# Side-chain swaps in a minibinder against a MarR family regulator

How does a small helical protein grip a surface where arginines, acidic side chains and nonpolar groups lie side by side? That is the problem posed by this site on a MarR family transcriptional regulator from Streptosporangiales. Every structure and binding outcome here is computed, and none is measured.

Target sequence: MVWTTRRSSPTRVSRVRHTGGGGAVRCRSVTRSTLSATELTVWRTLLRAEARISRRLQADLLDRHDLALGAYDVLTHLGEAPCGRLRMNDLADRVLLSRSGLTRLVDRLQGEGLVDRQTCTSDARGLYAVLTPAGRERLAEATPTYRQGVRDAMLGALDEPDLRALGALLGRLADEPEPVRPQV

Starting binder: GYPEFKKAFTAAYIATSDEHTKTYLDLASAGASDEELEATFDAYNELEDEMLDFFFDMEDYYRELARRQ

Computed backbone of the complex, before any changes:
């Protein structure tokens, strides 16, 4: 995303190859140097809306809780994990940060007493990040601020039918494989 | 004091983020390459990292002042 690089850099959508065109890579790989007026308007509006929401969440969390949005995200994923712990590699995958970016963030959280690192004495496979009691308390204290920020951004501008329509459209853009359980 | 610092910081952070978003979108509308857009993205990441480092340095400073009273 343009402004939240700690999670990931954006990539071109056309990188996913479904071979409907049967190796017609030149048609699929032709770079368009300009966007239509409609395409540009939608793209700019999406970026502005996402940036505005995340900027406000970051500012509110820093102001009220001395907590960066990325740190809140780490605490959230640890709080959702069994026993409040994740392997560092699993945490990196969930928060979409580089290993070095995550290491710096966890170092600060550990220095604040919100996260610990643990090793398994019988397992050399990984270092764990562990949510401390102070980290769990900090997460609980910050969550109402985070949720109110999302509510203000979404409900202040959209009514319920609009929210439902937006959710459906964004679902198409996310295009993640559905978590379909095996039928048998 | 620290509350006043936080209000000034969050205002500057929001203004900086708005300016960068506008710069990115202006480049995109002018047909900038994926490389140019990625470089703009990377430059903002570096700036945001510096701003957050500054915020937490100041937090540490004000916490130390409070302990000395």
């Amino acid at each position: 995303m343009v402004w939240t690089t700690r999670r990931s850099s954006p990539t071109r959508v056309s990188r996913v190859r479904h071979t409907g065109g049967g190796g017609a890579v030149r048609c699929r790989s032709v770079t368009r140097s300009t966007l239509s007026a409609t395409e540009l308007t939608v793209w700019r509006t999406l970026l502005r809306a996402e940036a505005r929401i995340s900027r406000r969440l970051q500012a509110d969390l820093l102001d009220r809780h001395d907590l960066a949005l990325g740190a809140y995200d780490v605490l959230t994923h640890l709080g959702e994990a069994p026993c409040g712990r994740l392997r560092m590699n699993d945490l990196a995958d969930r928060v979409l940060l580089s290993r070095s970016g995550l290491t710096r963030l966890v170092d600060r959280l550990q220095g604040e007493g919100l996260v610990d690192r643990q090793t398994c004495t019988s397992d050399a496979r990984g270092l764990y990040a562990v949510l401390t009691p102070a980290g769990r308390e900090r997460l609980a204290e910050a969550t109402p601020t985070y949720r109110q920020g999302v509510r203000d951004a979404m409900l202040g501008a959209l009514d319920e039918p609009d929210l439902r329509a937006l959710g459906a459209l964004l679902g198409r853009l996310a295009d993640e494989p559905e978590p379909v359980r095996p039928q048998v | 004091g620290y509350p006043e610092f936080k209000k000034a910081f969050t205002a500057a952070y929001i203004a900086t983020s708005d300016e960068h978003t506008k710069t990115y979108l202006d480049l995109a509308s002018a047909g900038a390459s994926d490389e140019e857009l990625e470089a703009t993205f990377d430059a903002y990441n570096e700036l945001e990292d510096e701003m957050l480092d500054f915020f937490f340095d100041m937090e540490d400073y004000y916490r130390e002042l409070a302990r000395r009273q």

The 69-residue binder meets the target with two helices. Each variant is built on the current lead and compared with it, beginning with the starting binder.

## Threonine 10 to leucine and phenylalanine 41 to tryptophan

Binder Thr10, on helix 1, touches target Ala59. Binder Phe41, on helix 2, lies against target Thr5, Ser8, Ser9 and Pro10. Predicted call for leucine and tryptophan at these positions: enhanced binding. Both swaps carry forward.

Leu10 reaches target Leu62 and Asp63 as well as Ala59, while Trp41 hydrogen bonds to the target backbone at Arg7 and Ser8. Either the wider nonpolar contact or the new bonds could account for the gain.

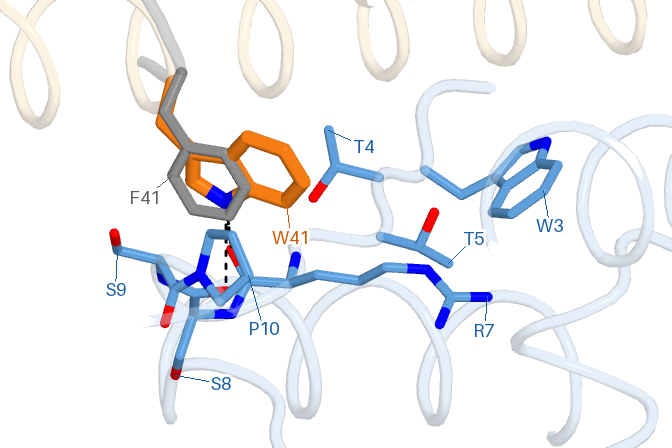
Phenylalanine 41 to tryptophan near target Arg7, Ser8 and Pro10, with the old side chain gray, the new one orange and target residues blue. These views use one predicted model apiece and draw its polar contacts as dashes; only those that persist from model to model count as bonds in the text.

## Phenylalanine 56 to valine

Binder Phe56, on helix 2, contacts target Trp3, Leu62, Asp66, Leu67, Ala68 and Arg108. Against the target, the valine variant is predicted to perform far worse than the current lead.

No reliable bound arrangement emerges. A short, branched side chain probably cannot span the surface that the ring covers.

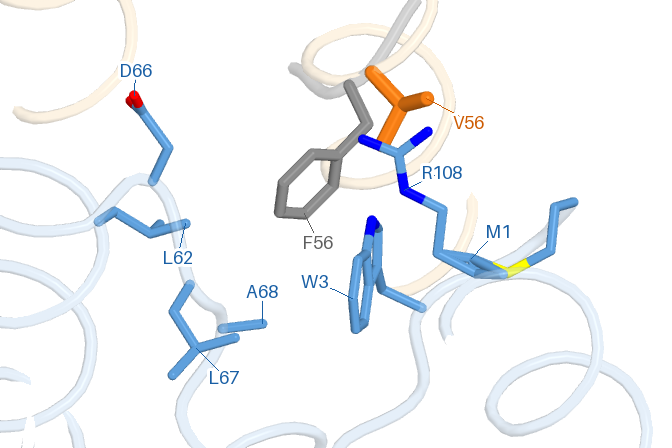
Phenylalanine 56 to valine, with target Leu62, Leu67, Ala68 and Arg108.

## Phenylalanine 56 to leucine

Leucine replaces the same binder ring, which bridges target Leu62, the following loop and Arg108. All told, this variant is expected to bind more weakly.

Leu56 keeps only target Arg108, and the binder shifts, loosening several helix 1 contacts. Hydrophobicity alone seems insufficient without the ring's shape.

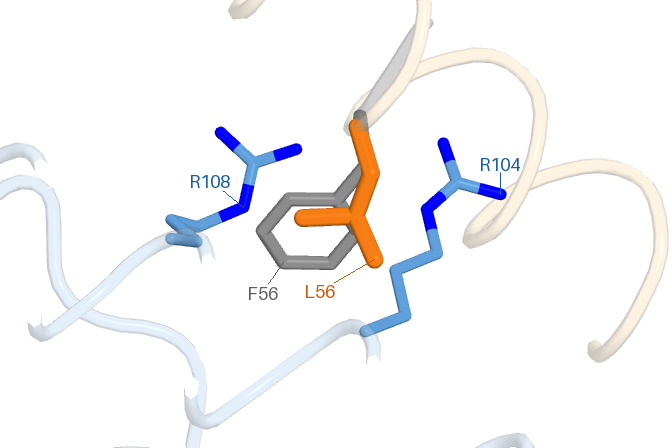
Phenylalanine 56 to leucine near target Arg104 and Arg108, with the old binder laid onto the new pose.

## Glutamate 59 to arginine

Binder Glu59, on helix 2, forms a salt bridge with target Arg108 but rests against the similarly charged Asp66. Against the current lead, the arginine variant wins on predicted affinity by a wide margin and carries forward.

Arg59 still touches target Asp66 and pairs with Glu112, while binder Arg63 gains a salt bridge to that same Asp66. Matching these acids apparently outweighs sitting near target Arg108 and Arg138.

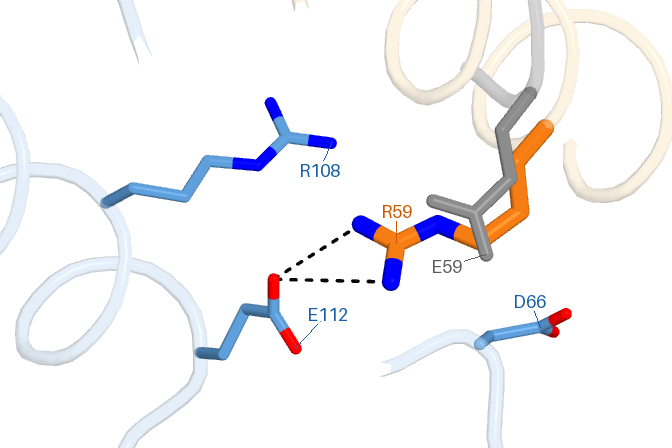
Glutamate 59 to arginine among target Asp66, Arg108 and Glu112.

## Leucine 10 to phenylalanine and phenylalanine 55 to aspartate

Binder Leu10 covers target Ala59, Leu62 and Asp63, and binder Phe55 meets the same Leu62 from helix 2. Predicted call for phenylalanine and aspartate in their places: sharply reduced binding.

The variant has no convincing placement on the target. A ring may crowd position 10, or a carboxylate may be costly to bury against leucine; the pair cannot separate these causes.

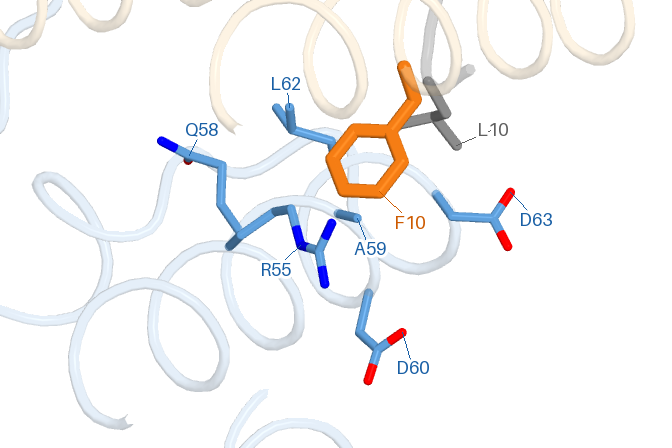
Leucine 10 to phenylalanine near target Ala59, Leu62 and Asp63, with the variant laid onto the earlier pose.

## Aspartate 60 to histidine

Binder Asp60, on helix 2, pairs with target Arg108. The histidine variant is modelled to perform on par with the current lead, which stays in place.

His60 makes no lasting contact, while binder Arg59 gains a salt bridge to target Asp66. The lost ion pair appears dispensable or compensated.

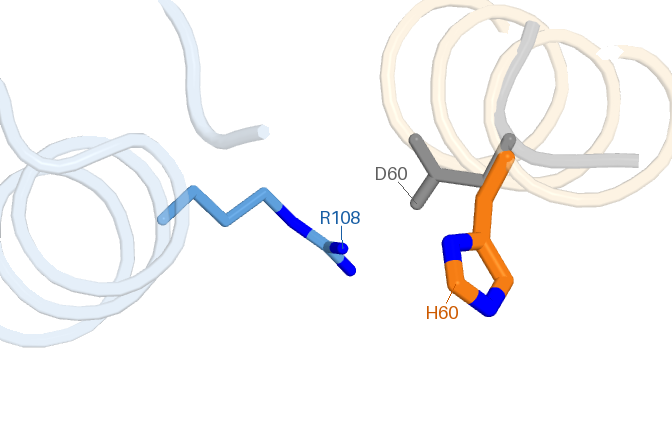
Aspartate 60 to histidine, with target Arg108.

## Tyrosine 24 to leucine and phenylalanine 56 to tryptophan

Binder Tyr24, on helix 1, grazes target Pro10 and Leu47, while binder Phe56 fills its broad patch. All told, the variant with leucine and tryptophan is predicted to bind more weakly.

Leu24 still brushes target Leu47, but Trp56 retains only target Arg108 as the binder moves. The larger ring may fit poorly, although position 24 could share the blame.

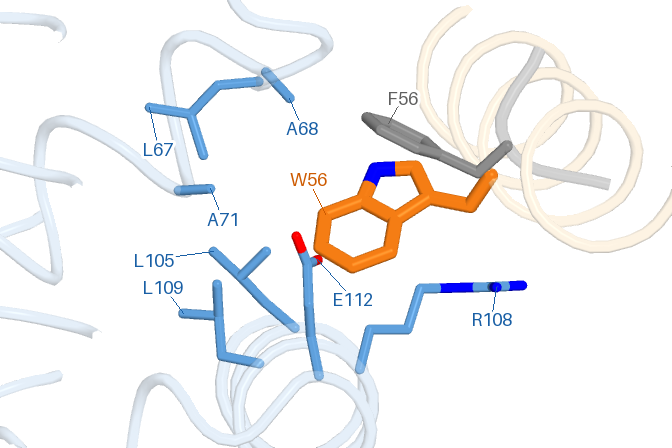
Phenylalanine 56 to tryptophan, with target Leu67, Ala68, Arg108 and Glu112.

## Leucine 52 to glutamine

Binder Leu52, on helix 2, nestles against target Trp3 and Leu62. Against the current lead, the glutamine variant loses on computed affinity.

Gln52 instead touches target Ala68 and hydrogen bonds to Gln58. That bond probably does not repay the lost hydrophobic contact.

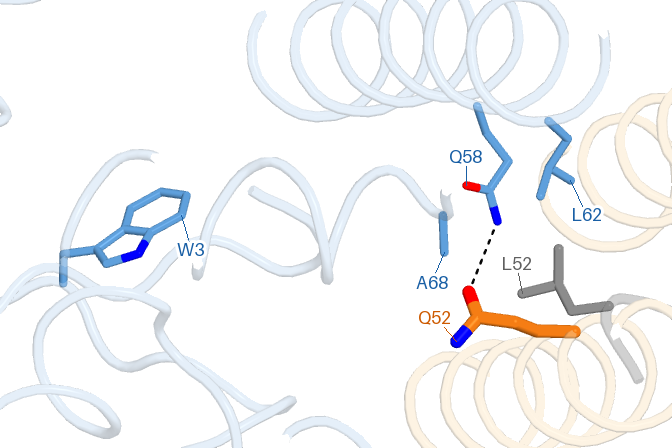
Leucine 52 to glutamine, with target Trp3, Gln58, Leu62 and Ala68.

## Isoleucine 14 to glutamate and phenylalanine 56 to valine

Binder Ile14, on helix 1, leans on target Arg55, and binder Phe56 lies between target Leu62 and Arg108. Predicted call for glutamate and valine here: reduced binding.

Glu14 touches target Arg55 without forming a salt bridge, and Val56 holds no stable contact. The drop is milder than with valine alone, but the current lead now carries Arg59, so Glu14 cannot be credited with a rescue.

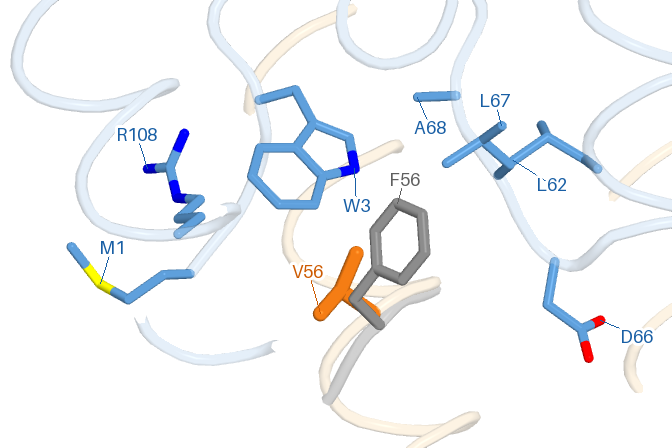
Phenylalanine 56 to valine, with target Trp3, Leu62, Asp66 and Arg108.

## Tryptophan 41 to glutamine

In the current lead, Trp41 rests on target Ser9 and Pro10 and hydrogen bonds to the Arg7 backbone. The glutamine variant is predicted to perform better and becomes the current lead.

The binder repositions, and Gln41 touches only target Thr5. These contacts do not explain the gain, though they suggest that a large ring is unnecessary here.

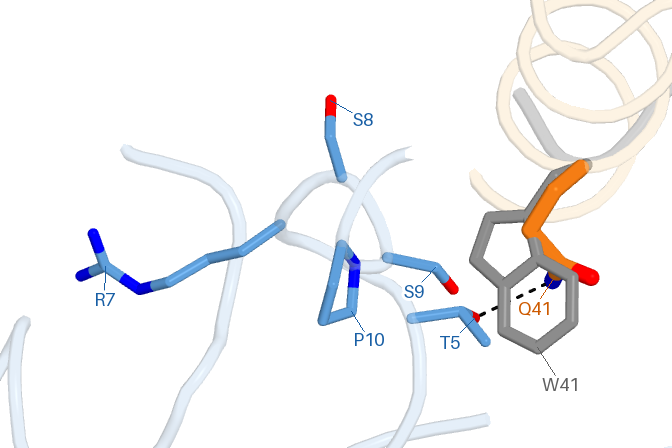
Tryptophan 41 to glutamine, with target Thr5, Arg7, Ser9 and Pro10.

## Asparagine 45 to aspartate

Binder Asn45, on helix 2, only skims target Thr5 and Arg6. All told, the aspartate variant is expected to bind no differently, and it is not kept.

The pose changes, and Asp45 finds no steady partner. An added charge seems to offer little at this marginal position.

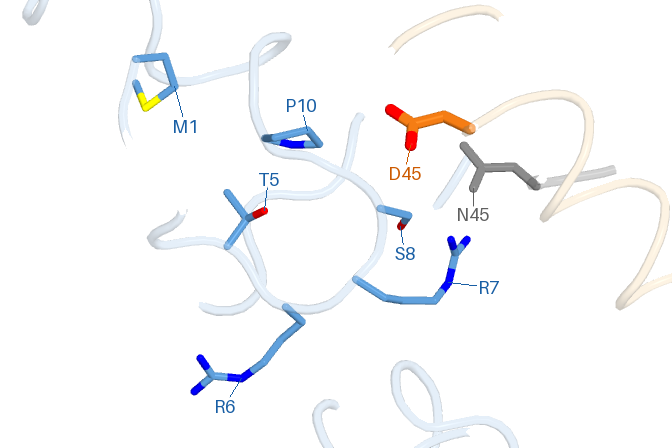
Asparagine 45 to aspartate, with target Thr5, Arg6 and Arg7.

## Glutamate 48 to lysine and aspartate 53 to histidine

On binder helix 2, Glu48 hydrogen bonds to target Gln58, and Asp53 pairs with target Arg104 and Arg108. Against the current lead, the variant with lysine and histidine loses on predicted affinity.

The binder shifts, Lys48 hardly reaches target Gln58, and His53 touches target Arg104 without either salt bridge. Removing acids near these arginines plausibly costs attraction, though neither swap is isolated.

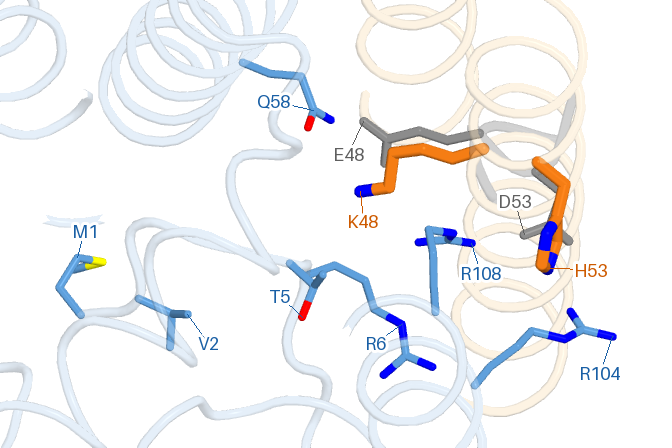
Aspartate 53 to histidine and glutamate 48 to lysine, with target Gln58, Arg104 and Arg108.

## Phenylalanine 56 to aspartate

Binder Phe56 now covers target Leu62, Asp66, Leu67, Ala68 and Arg108. Predicted call for aspartate: reduced binding.

Asp56 forms a salt bridge with target Arg108 but approaches the negative Glu112 and leaves the rest of the patch. One ion pair appears a poor trade for the ring's packing.

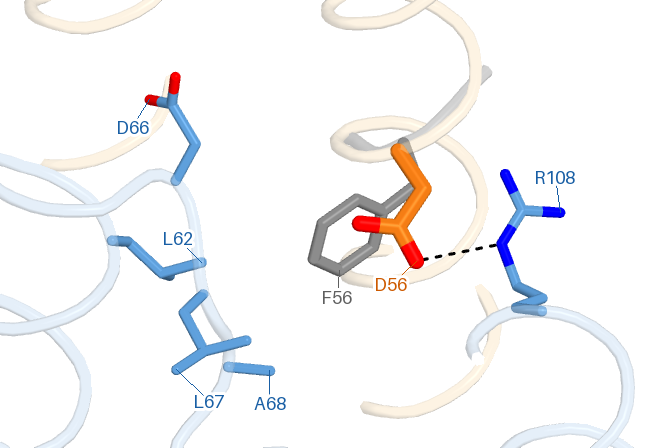
Phenylalanine 56 to aspartate, with target Leu62, Asp66, Leu67 and Arg108.

## Glutamine 41 to leucine and aspartate 53 to glutamate

Binder Gln41 touches target Thr5, and binder Asp53 bridges target Arg104 and Arg108. The variant with leucine and glutamate is modelled to perform worse than the current lead.

In the altered pose, Leu41 has no steady partner and Glu53 only brushes the arginines. Charge is conserved, so side-chain length may matter at 53, but either swap could be responsible.

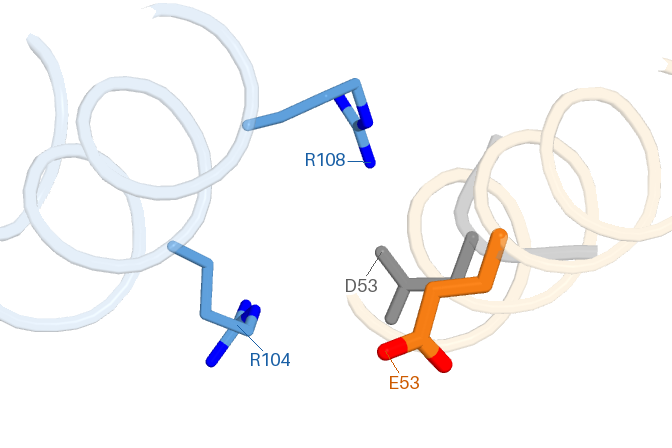
Aspartate 53 to glutamate, with target Arg104 and Arg108.

## Tyrosine 13 to alanine

Binder Tyr13, on helix 1, lies across target Arg55 and Gln58 and hydrogen bonds to the latter. All told, the alanine variant is predicted to bind more weakly.

Ala13 reaches neither, and as the binder moves, its Phe56 loses target Leu67. The tyrosine likely helps seat the wider interface.

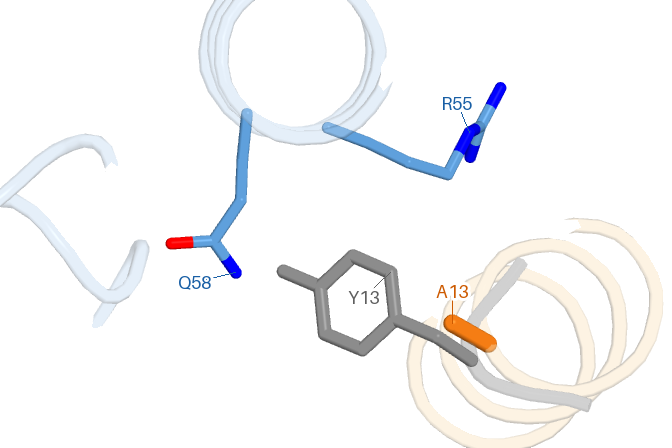
Tyrosine 13 to alanine, with target Arg55 and Gln58.

## Lysine 6 to asparagine

Binder Lys6, on helix 1, lies along target Asp63, hydrogen bonds to its backbone and forms a salt bridge with target Asp66. Against the current lead, the asparagine variant loses heavily on predicted affinity.

Asn6 manages only a hydrogen bond to target Asp63. The pose shifts, and binder Tyr2 no longer rests against target Asp66. These acids seem to need lysine's reach and charge.

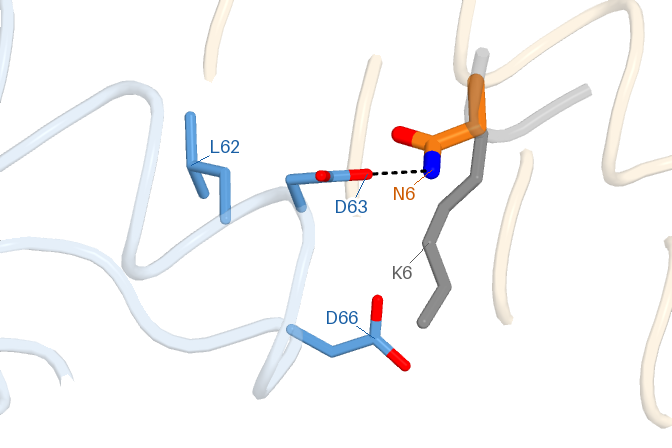
Lysine 6 to asparagine, with target Leu62, Asp63 and Asp66.

## Aspartate 18 to glutamate and aspartate 34 to phenylalanine

Binder Asp18, on helix 1, forms a salt bridge with target Arg55, while binder Asp34, on helix 2, grazes target Arg12. Predicted call for glutamate and phenylalanine: enhanced binding. Both swaps are kept.

Glu18 touches target Arg55 without the salt bridge, and Phe34 makes no lasting contact. As the binder resettles, its Ser17 and Thr21 hydrogen bond to target Arg55, while its Tyr13 leaves that arginine and loses the bond to target Gln58. The new bonds may explain the gain, but neither swap can take sole credit.

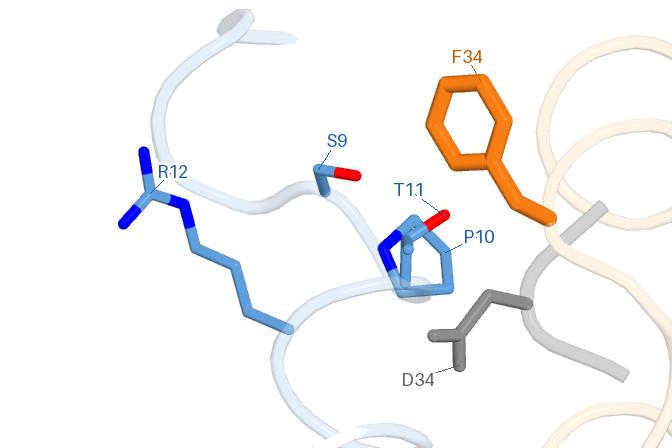
Aspartate 34 to phenylalanine, with target Pro10, Thr11 and Arg12.

## The resulting design

The best design overall carries Leu10, Glu18, Phe34, Gln41 and Arg59. It is predicted to bind far better than the start, with a confidently modelled interface.

Final binder: GYPEFKKAFLAAYIATSEEHTKTYLDLASAGASFEELEATQDAYNELEDEMLDFFFDMRDYYRELARRQ

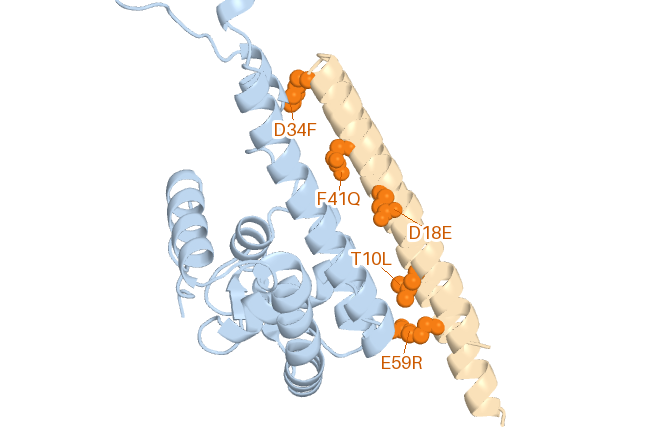
The whole final complex, with the target pale blue, the binder pale orange and side chains that differ from the start as orange spheres.

## What this target wants from a binder

The predictions favor a hydrophobic center around target Leu62, supplied by binder Leu10, Leu52, Phe55 and Phe56. Phenylalanine fits best at 56: valine, leucine and aspartate all fare worse, as does a paired variant with tryptophan. On helix 1, they favor tyrosine over alanine at 13, beside target Gln58.

Around that center, they favor locally matched charges. Binder Lys6 and Arg59 face target Asp63, Asp66 and Glu112, and single swaps at these two positions have large predicted effects. Binder Asp53 near target Arg104 and Arg108, binder Glu48 near target Gln58, and hydrogen bonds to target Arg55 also look useful, though that evidence comes from paired swaps. Glutamine is preferred to tryptophan at binder position 41, while 45 and 60 tolerate the swaps tried.

The predictions argue against putting polar groups in the hydrophobic center, resizing the ring at 56, giving up the long positive side chain at 6, or placing an acid at 59 beside target Asp66.